Side-chain changes in a minibinder against an Acinetobacter KTSC domain protein

The starting design was an 85-residue minibinder with three helices, set against a KTSC domain-containing protein from Acinetobacter. Every structure and every shift in binding described here was computed, and none was measured.

Target sequence: MKVRVLKNTSYDIYDHVVKQHALIVGKEYEVLEISDSTFRLLNERKEPTLFEKNLFEITDPAISKNWIKQEYKDGEYYITPPEFLTHRYFFEEYFDGNPDIVQQFNNYLKSIQ

Starting design: MTEEEELRKKEASSRKRAQFIRQDIKKLSLIKEAATEENREEVQELLEKVVKEKKAELDEVVEMYPGVEKIKEFYVKMLDKLLEN

In silico complex, binder last:
């Protein structure tokens, strides 16, 4: 799945300092994970970051058939590559710098390029 | 439905909220790195205020879904580190 950025978020009063979390308006990004309200994609720092869906338009709706849908209470859901489900706290450990998780994520990125 | 499946469902909502808090922590660390000699005190006061707010938000997440205490541990340590440097 690919999405294009329509607008930056207006909630961040520090936009002038945190440009690396601001996406480039009009740029297309590959979606790494889908939820009911968010997309995960690589930001301009190459970090797998969550963004609200309302920032984007979908430009390619194709979703890999091997991605796993998990449905939760009150309409919450995730559609996730199985590689990210090998560890219960995959992205939490990624951002904490667990070297095995960081390597697994980087290997996944190489496999889909 | 098993107890493990119910716990996993409760954790899923809480994890999404916690990940947004983690991303805000990263933004604050970048703001801290960008501080100048002229605005250092103003930036520190802002960090202290926002860290307090994010800890309260994180406590709310844990109260709602108590099975995610490990996630809280990750982020409380990071929030405290923002204030120490």
């Amino acid at each position: 799945m690919k999405v294009r950025v329509l607008k930056n978020t207006s909630y961040d009063i520090y936009d002038h300092v945190v440009k690396q979390h601001a996406l480039i308006v009009g740029k297309e990004y590959e979606v790494l994970e889908i939820s009911d309200s968010t997309f995960r994609l690589l930001n301009e720092r190459k970090e797998p970051t969550l963004f609200e869906k309302n920032l984007f338009e979908i430009t390619d709706p194709a979703i890999s058939k091997n991605w796993i849908k998990q449905e939760y209470k009150d309409g919450e859901y995730y559609i996730t590559p199985p590689e990210f489900l090998t560890h219960r706290y995959f992205f939490e450990e990624y951002f904490d710098g667990n070297p095995d998780i960081v390597q697994q994520f980087n290997n996944y990125l190489k496999s889909i390029q | 439905m098993t107890e493990e499946e119910e716990l996993r469902k409760k954790e899923a909502s809480s994890r999404k909220r916690a990940q947004f808090i983690r991303q805000d922590i990263k933004k604050l660390s970048l703001i801290k790195e960008a501080a100048t000699e002229e605005n250092r005190e103003e930036v520190q006061e802002l960090l202290e205020k926002v860290v307090k707010e994010k800890k309260a938000e994180l406590d709310e997440v844990v109260e709602m879904y108590p099975g995610v205490e490990k996630i809280k541990e990750f982020y409380v340590k990071m929030l405290d580190k923002l204030l120490e440097n």

The binder's long first helix made most of the contacts. Near its beginning, Glu11 and Arg15 met the target's Arg88 and Tyr89, and Lys16 reached the turn around target Asp36. Its middle lay across target Leu50, and its far end rested on target Tyr14, Val17, Val18 and His21. The second helix touched target Tyr14, while the third leaned on target Tyr89, Glu92 and Asp96.

Trial 1. Arg8Glu left predicted binding about the same. Early in the first helix, the arginine only grazed target Tyr72, and the glutamate brushed both Tyr72 and Arg88. Neither side chain was much engaged, which may be why reversing the charge mattered so little. The starting design stayed in place.

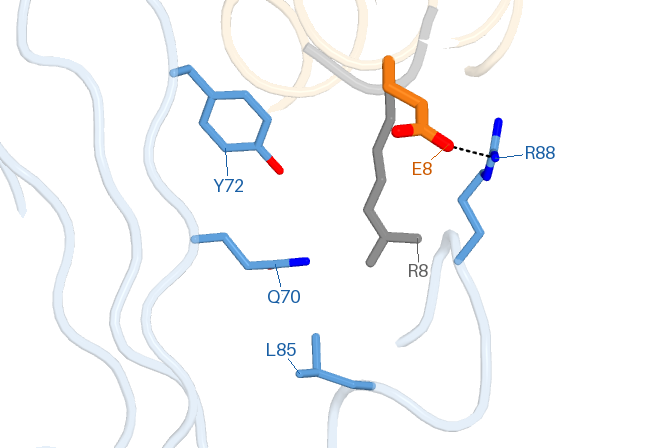
Arg8Glu near target Tyr72 and Arg88, with the old side chain in gray, the new one in orange and target residues in blue. Only one of the repeated predictions is pictured each time, with dashes for its possible hydrogen bonds; only those that persist from model to model count as bonds in the text.

Trial 2. Lys27Leu + Leu46Tyr performed on a par with the starting design in silico and was not kept. In the first helix, Lys27 had lain against target Val18 and His21, whereas leucine held only Val18. In the second, Leu46 had rested on target Tyr14, while tyrosine just skimmed Ile13. Those lost contacts may have been dispensable, or offset by new ones near the start of the binder.

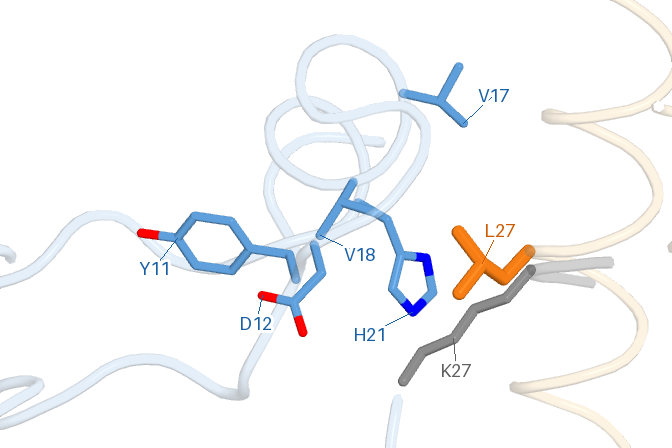
Lys27Leu beside target Val17, Val18 and His21.

Trial 3. With Leu46Arg, predicted binding was essentially unchanged, and the leucine stayed. Arginine lay against target Tyr14 as leucine had. Its long carbon stem can cover an aromatic ring too, a plausible reason why a charged residue could stand in for a hydrophobic one.

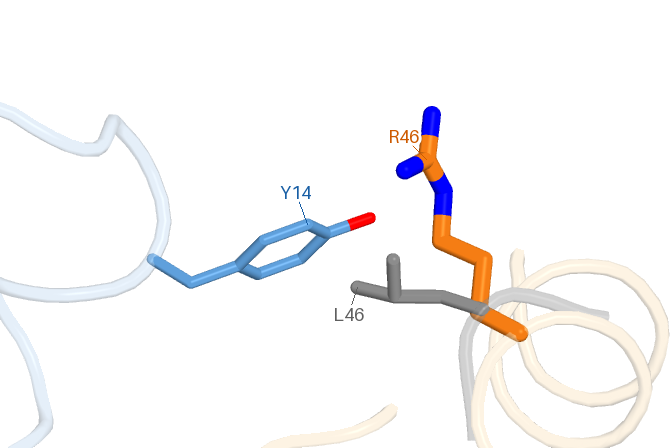
Leu46Arg next to target Tyr14.

Trial 4. Lys27Ile was about as likely to bind as the starting design, by the model, and was set aside. Like leucine before it, isoleucine kept the contact with target Val18 and gave up His21. All three side chains offer a hydrocarbon surface to the valine, and that seemed to be enough here.

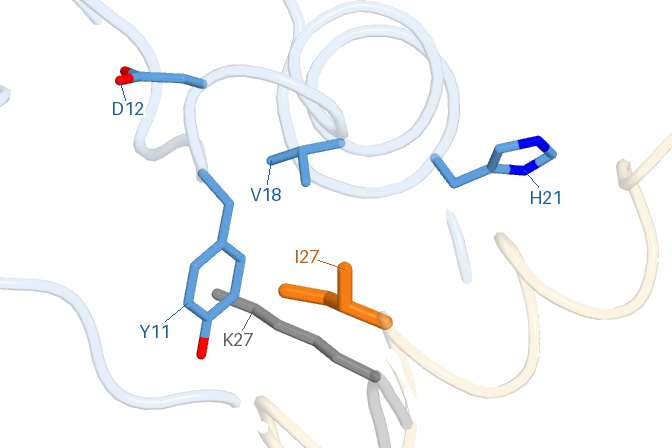
Lys27Ile with target Tyr11, Asp12, Val18 and His21.

Trial 5. Ser13Lys improved predicted binding and became the best design so far. The serine, in the first helix, had hydrogen-bonded to target Glu76, while the lysine made only glancing contact with Glu76 and Tyr78. Nearby, binder Lys9 gained a salt bridge to target Asp74. The direct contacts do not explain the gain, though a positive charge may suit this acidic stretch of the target even without a fixed partner.

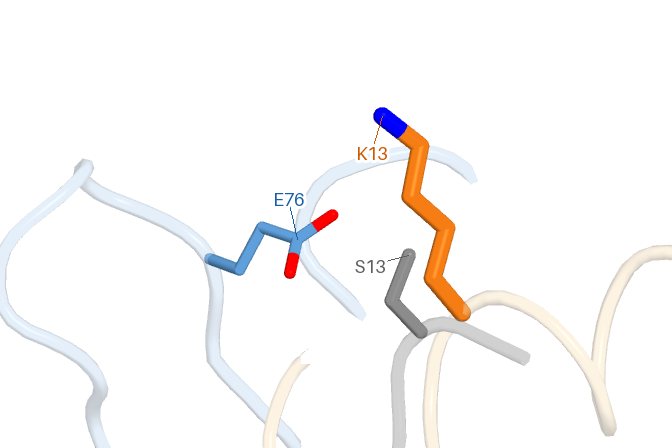
Ser13Lys alongside target Glu76.

Trial 6. Lys9Ser outperformed the best design so far by a wide margin in silico and was carried forward. One helical turn before position 13, Lys9 had touched target Tyr72 and paired with Asp74. Serine instead sat against target Lys73 and hydrogen-bonded to its backbone. Binder Lys13 took over the salt bridge to Asp74, and binder Arg8 and Ala12 settled onto Tyr72. The smaller side chain probably let the helix fit more closely here.

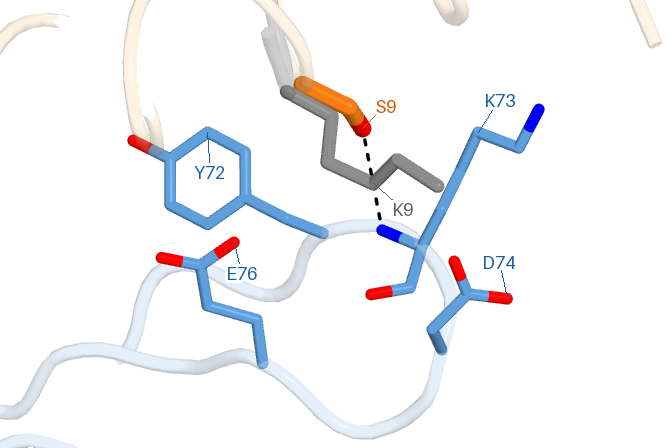
Lys9Ser facing target Tyr72, Lys73, Asp74 and Glu76.

Trial 7. Glu11Asp + Lys16Arg reduced predicted binding and was dropped. The shorter aspartate preserved the salt bridge to target Arg88 and the hydrogen bond to Tyr89. Arginine at position 16 still engaged target Asp36, Ser37 and Tyr78, but lacked the lysine's links to Ser35 and Glu76. Its broad, flat tip may fit that polar cluster less well, although the loss cannot be assigned to either change alone.

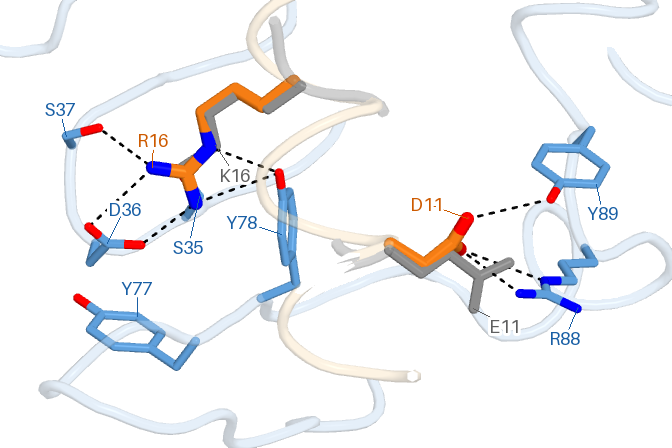
Lys16Arg and Glu11Asp with target Ser35, Asp36, Ser37, Tyr78, Arg88 and Tyr89.

Trial 8. Leu28Tyr made the design less likely to bind, by the model, so the best design so far stood. Neither leucine nor tyrosine held a lasting contact with the target from this first-helix position, and the contacts offer no explanation for the decline.

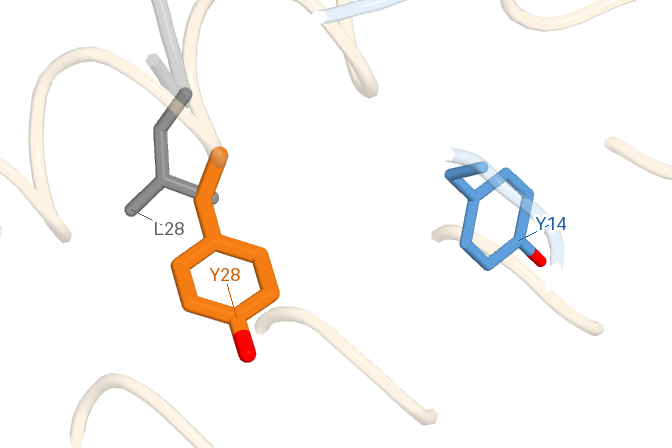
Leu28Tyr shown with target Tyr14.

Trial 9. With Lys16Thr, predicted binding was sharply reduced, and the lysine was retained. It had hydrogen-bonded to target Ser35 and Ser37, formed salt bridges with Asp36 and Glu76, and lain along Tyr78. Threonine managed only a hydrogen bond to Tyr78. Short and uncharged, it presumably could neither reach into the turn nor complement the acids there.

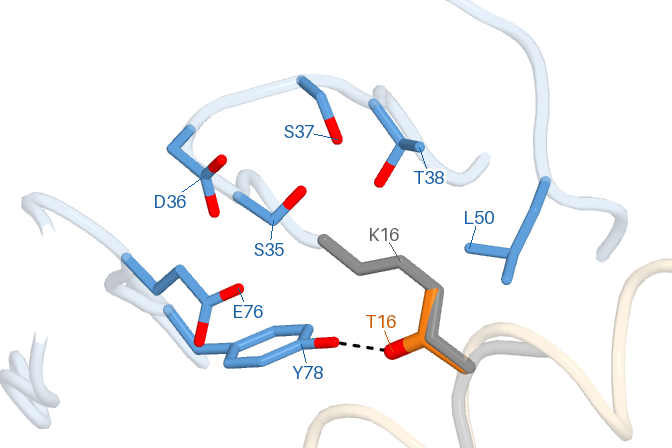
Lys16Thr among target Ser35, Asp36, Ser37, Glu76 and Tyr78.

Trial 10. Gln23Ile underperformed badly in silico and was discarded. From the middle of the first helix, glutamine had covered target Thr49 and Leu50 and hydrogen-bonded to the backbone of Leu50. Isoleucine kept only the packing against Leu50. A backbone group needs a polar partner even when its own residue is hydrophobic, so losing the glutamine's amide was the likely cost.

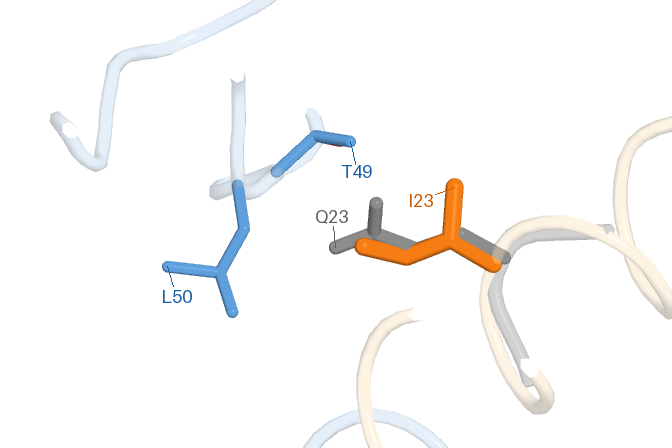
Gln23Ile over target Thr49 and Leu50.

Trial 11. Lys13Asn left the design far less likely to bind, by the model, and was not adopted. Lysine had paired with target Asp74 and rested on Glu76, but asparagine scarcely reached Glu76. Binder Lys16 also lost its hydrogen bond to target Ser35, as did binder Gln19 to target Glu92. Together with the earlier comparison against serine, this suggested that position 13 benefits from length and positive charge.

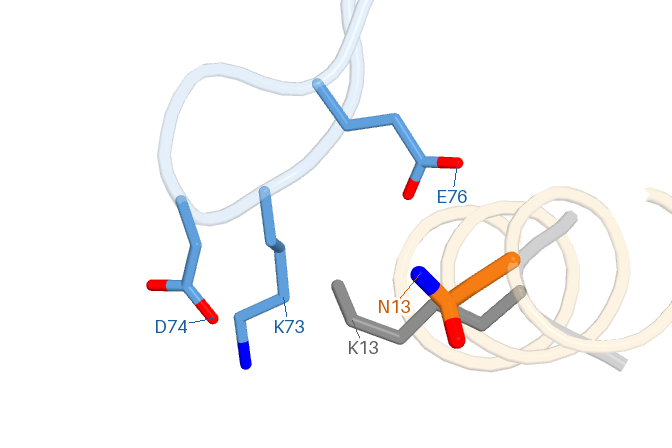
Lys13Asn near target Lys73, Asp74 and Glu76.

Trial 12. Glu6Ala + Tyr65Arg greatly reduced predicted binding, and neither change was kept. Alanine removed the salt bridge from the start of the first helix to target Lys73. In a binder loop, Tyr65 had lightly touched target Arg88 and Tyr89, and arginine now put a like charge beside Arg88. Both changes made the binder more positive near basic target residues, so either or both could have been responsible.

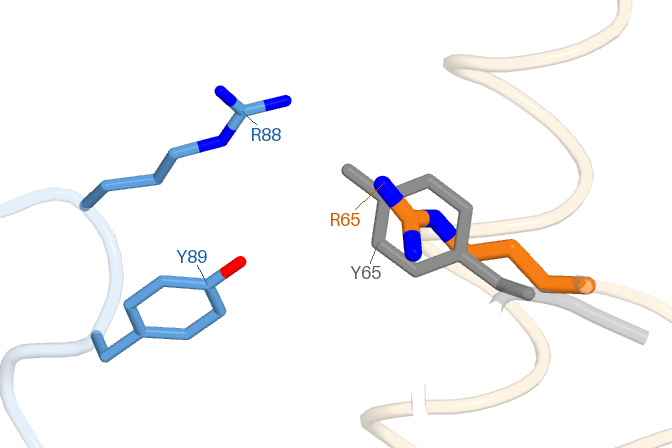
Tyr65Arg beside target Arg88 and Tyr89.

Trial 13. Leu28Tyr + Phe74Lys greatly improved predicted binding, and both changes entered the best design so far. Tyr28 only grazed target Asp12. In the third helix, Phe74 had leaned on target Asp96, and lysine kept that contact while adding a salt bridge. Because Leu28Tyr alone had underperformed on the same background, the gain pointed to Phe74Lys, by itself or in concert with the tyrosine. A flexible, polar side chain may suit this charged surface better than an aromatic ring.

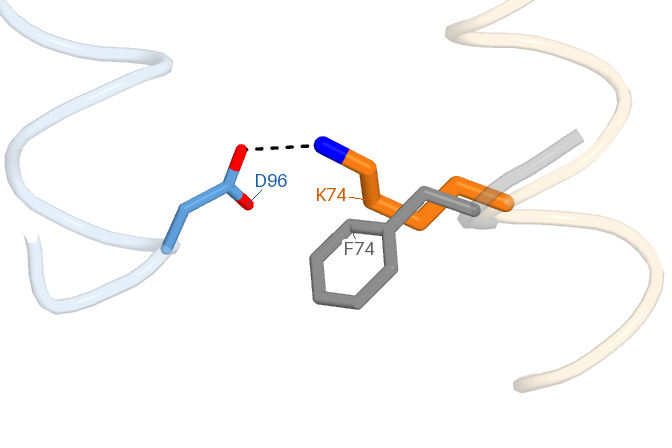
Phe74Lys opposite target Asp96.

Trial 14. Lys74Glu made no clear difference to predicted binding, so the lysine remained. Glutamate replaced the salt bridge to target Asp96 with two negative charges close together, which would ordinarily be unfavorable. The salt bridge was therefore unlikely to be the main source of the previous gain. Exchanging phenylalanine for a water-friendly side chain is an explanation that fits both results.

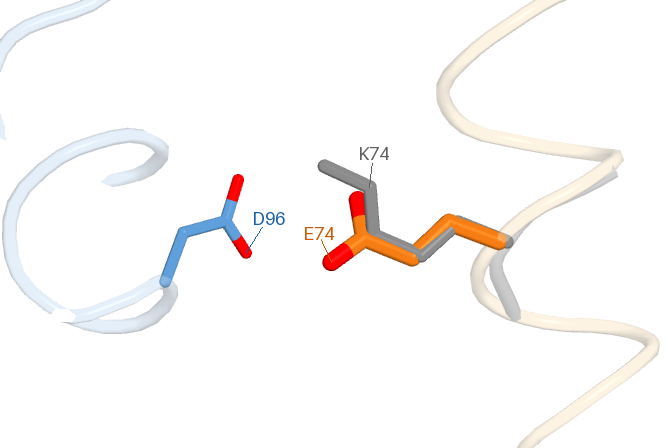
Lys74Glu next to target Asp96.

Trial 15. Gln19Asp roughly matched the best design so far in silico and was not carried forward. In the first helix, glutamine had hydrogen-bonded to target Arg40 and Glu92. Aspartate formed a salt bridge with Arg40 and stayed against Leu50, but let go of Glu92. Binder Arg22 also lost polar links to target Phe95 and Asp96. The new charge pair may have just balanced these losses.

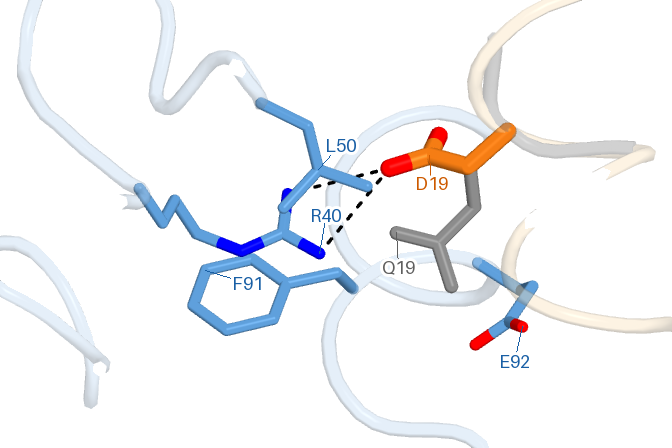
Gln19Asp among target Arg40, Leu50, Phe91 and Glu92.

Trial 16. Glu11Phe + Lys74Gln was much less likely to bind, by the model, and was rejected. Phenylalanine lay against target Arg88 and Tyr89 but could not make the glutamate's salt bridge or hydrogen bond, and neighboring binder Arg15 lost its hold on target Tyr89 and Glu92. Gln74 traded the salt bridge with target Asp96 for a hydrogen bond. Since position 74 had tolerated even a charge reversal, Glu11Phe was the likelier cause, though it was never tried alone.

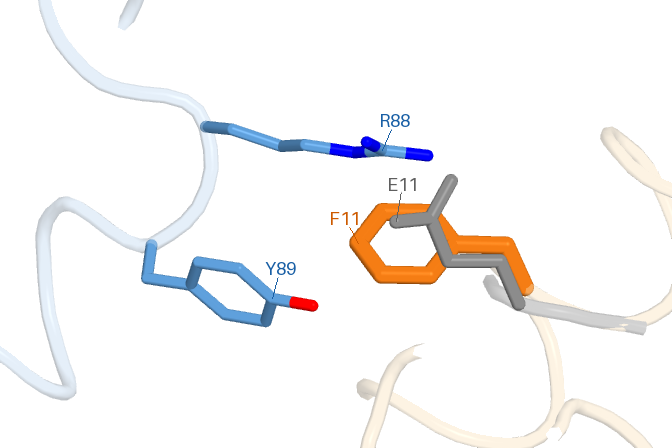
Glu11Phe with target Arg88 and Tyr89.

The best design overall came from trial 13 and carried Lys9Ser + Ser13Lys + Leu28Tyr + Phe74Lys. Its predicted binding was far better than that of the starting design, and its interface was modelled with confidence.

Final design: MTEEEELRSKEAKSRKRAQFIRQDIKKYSLIKEAATEENREEVQELLEKVVKEKKAELDEVVEMYPGVEKIKEKYVKMLDKLLEN

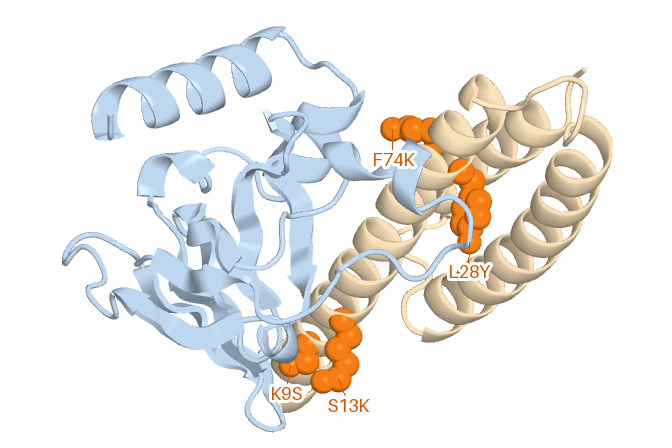
The whole final complex, with the target in pale blue, the binder in pale orange and the side chains that differ from the start as orange spheres.

Against this target, the predictions favor a long helix with well-placed polar side chains. Binder position 9 does best with a small serine against the backbone of target Lys73, and position 13 with a lysine near target Asp74 and Glu76. Lysine at 16 serves the turn from target Ser35 to Ser37, glutamine at 23 bonds to the backbone of target Leu50, and glutamate at 11 probably matters for target Arg88 and Tyr89. On the third helix, position 74 appears to prefer a charged side chain of either sign to phenylalanine, at least alongside Tyr28. Binder positions 8, 19, 27 and 46 accepted the alternatives tried without a predicted gain.

The predictions argue against short, neutral residues at binder positions 13 and 16, and against replacing the hydrogen bond at 23 with hydrophobic contact alone. Less firmly, because the changes came in pairs, they also discourage removing the acids at positions 6 and 11 or placing a positive charge at 65, beside the target's Arg88.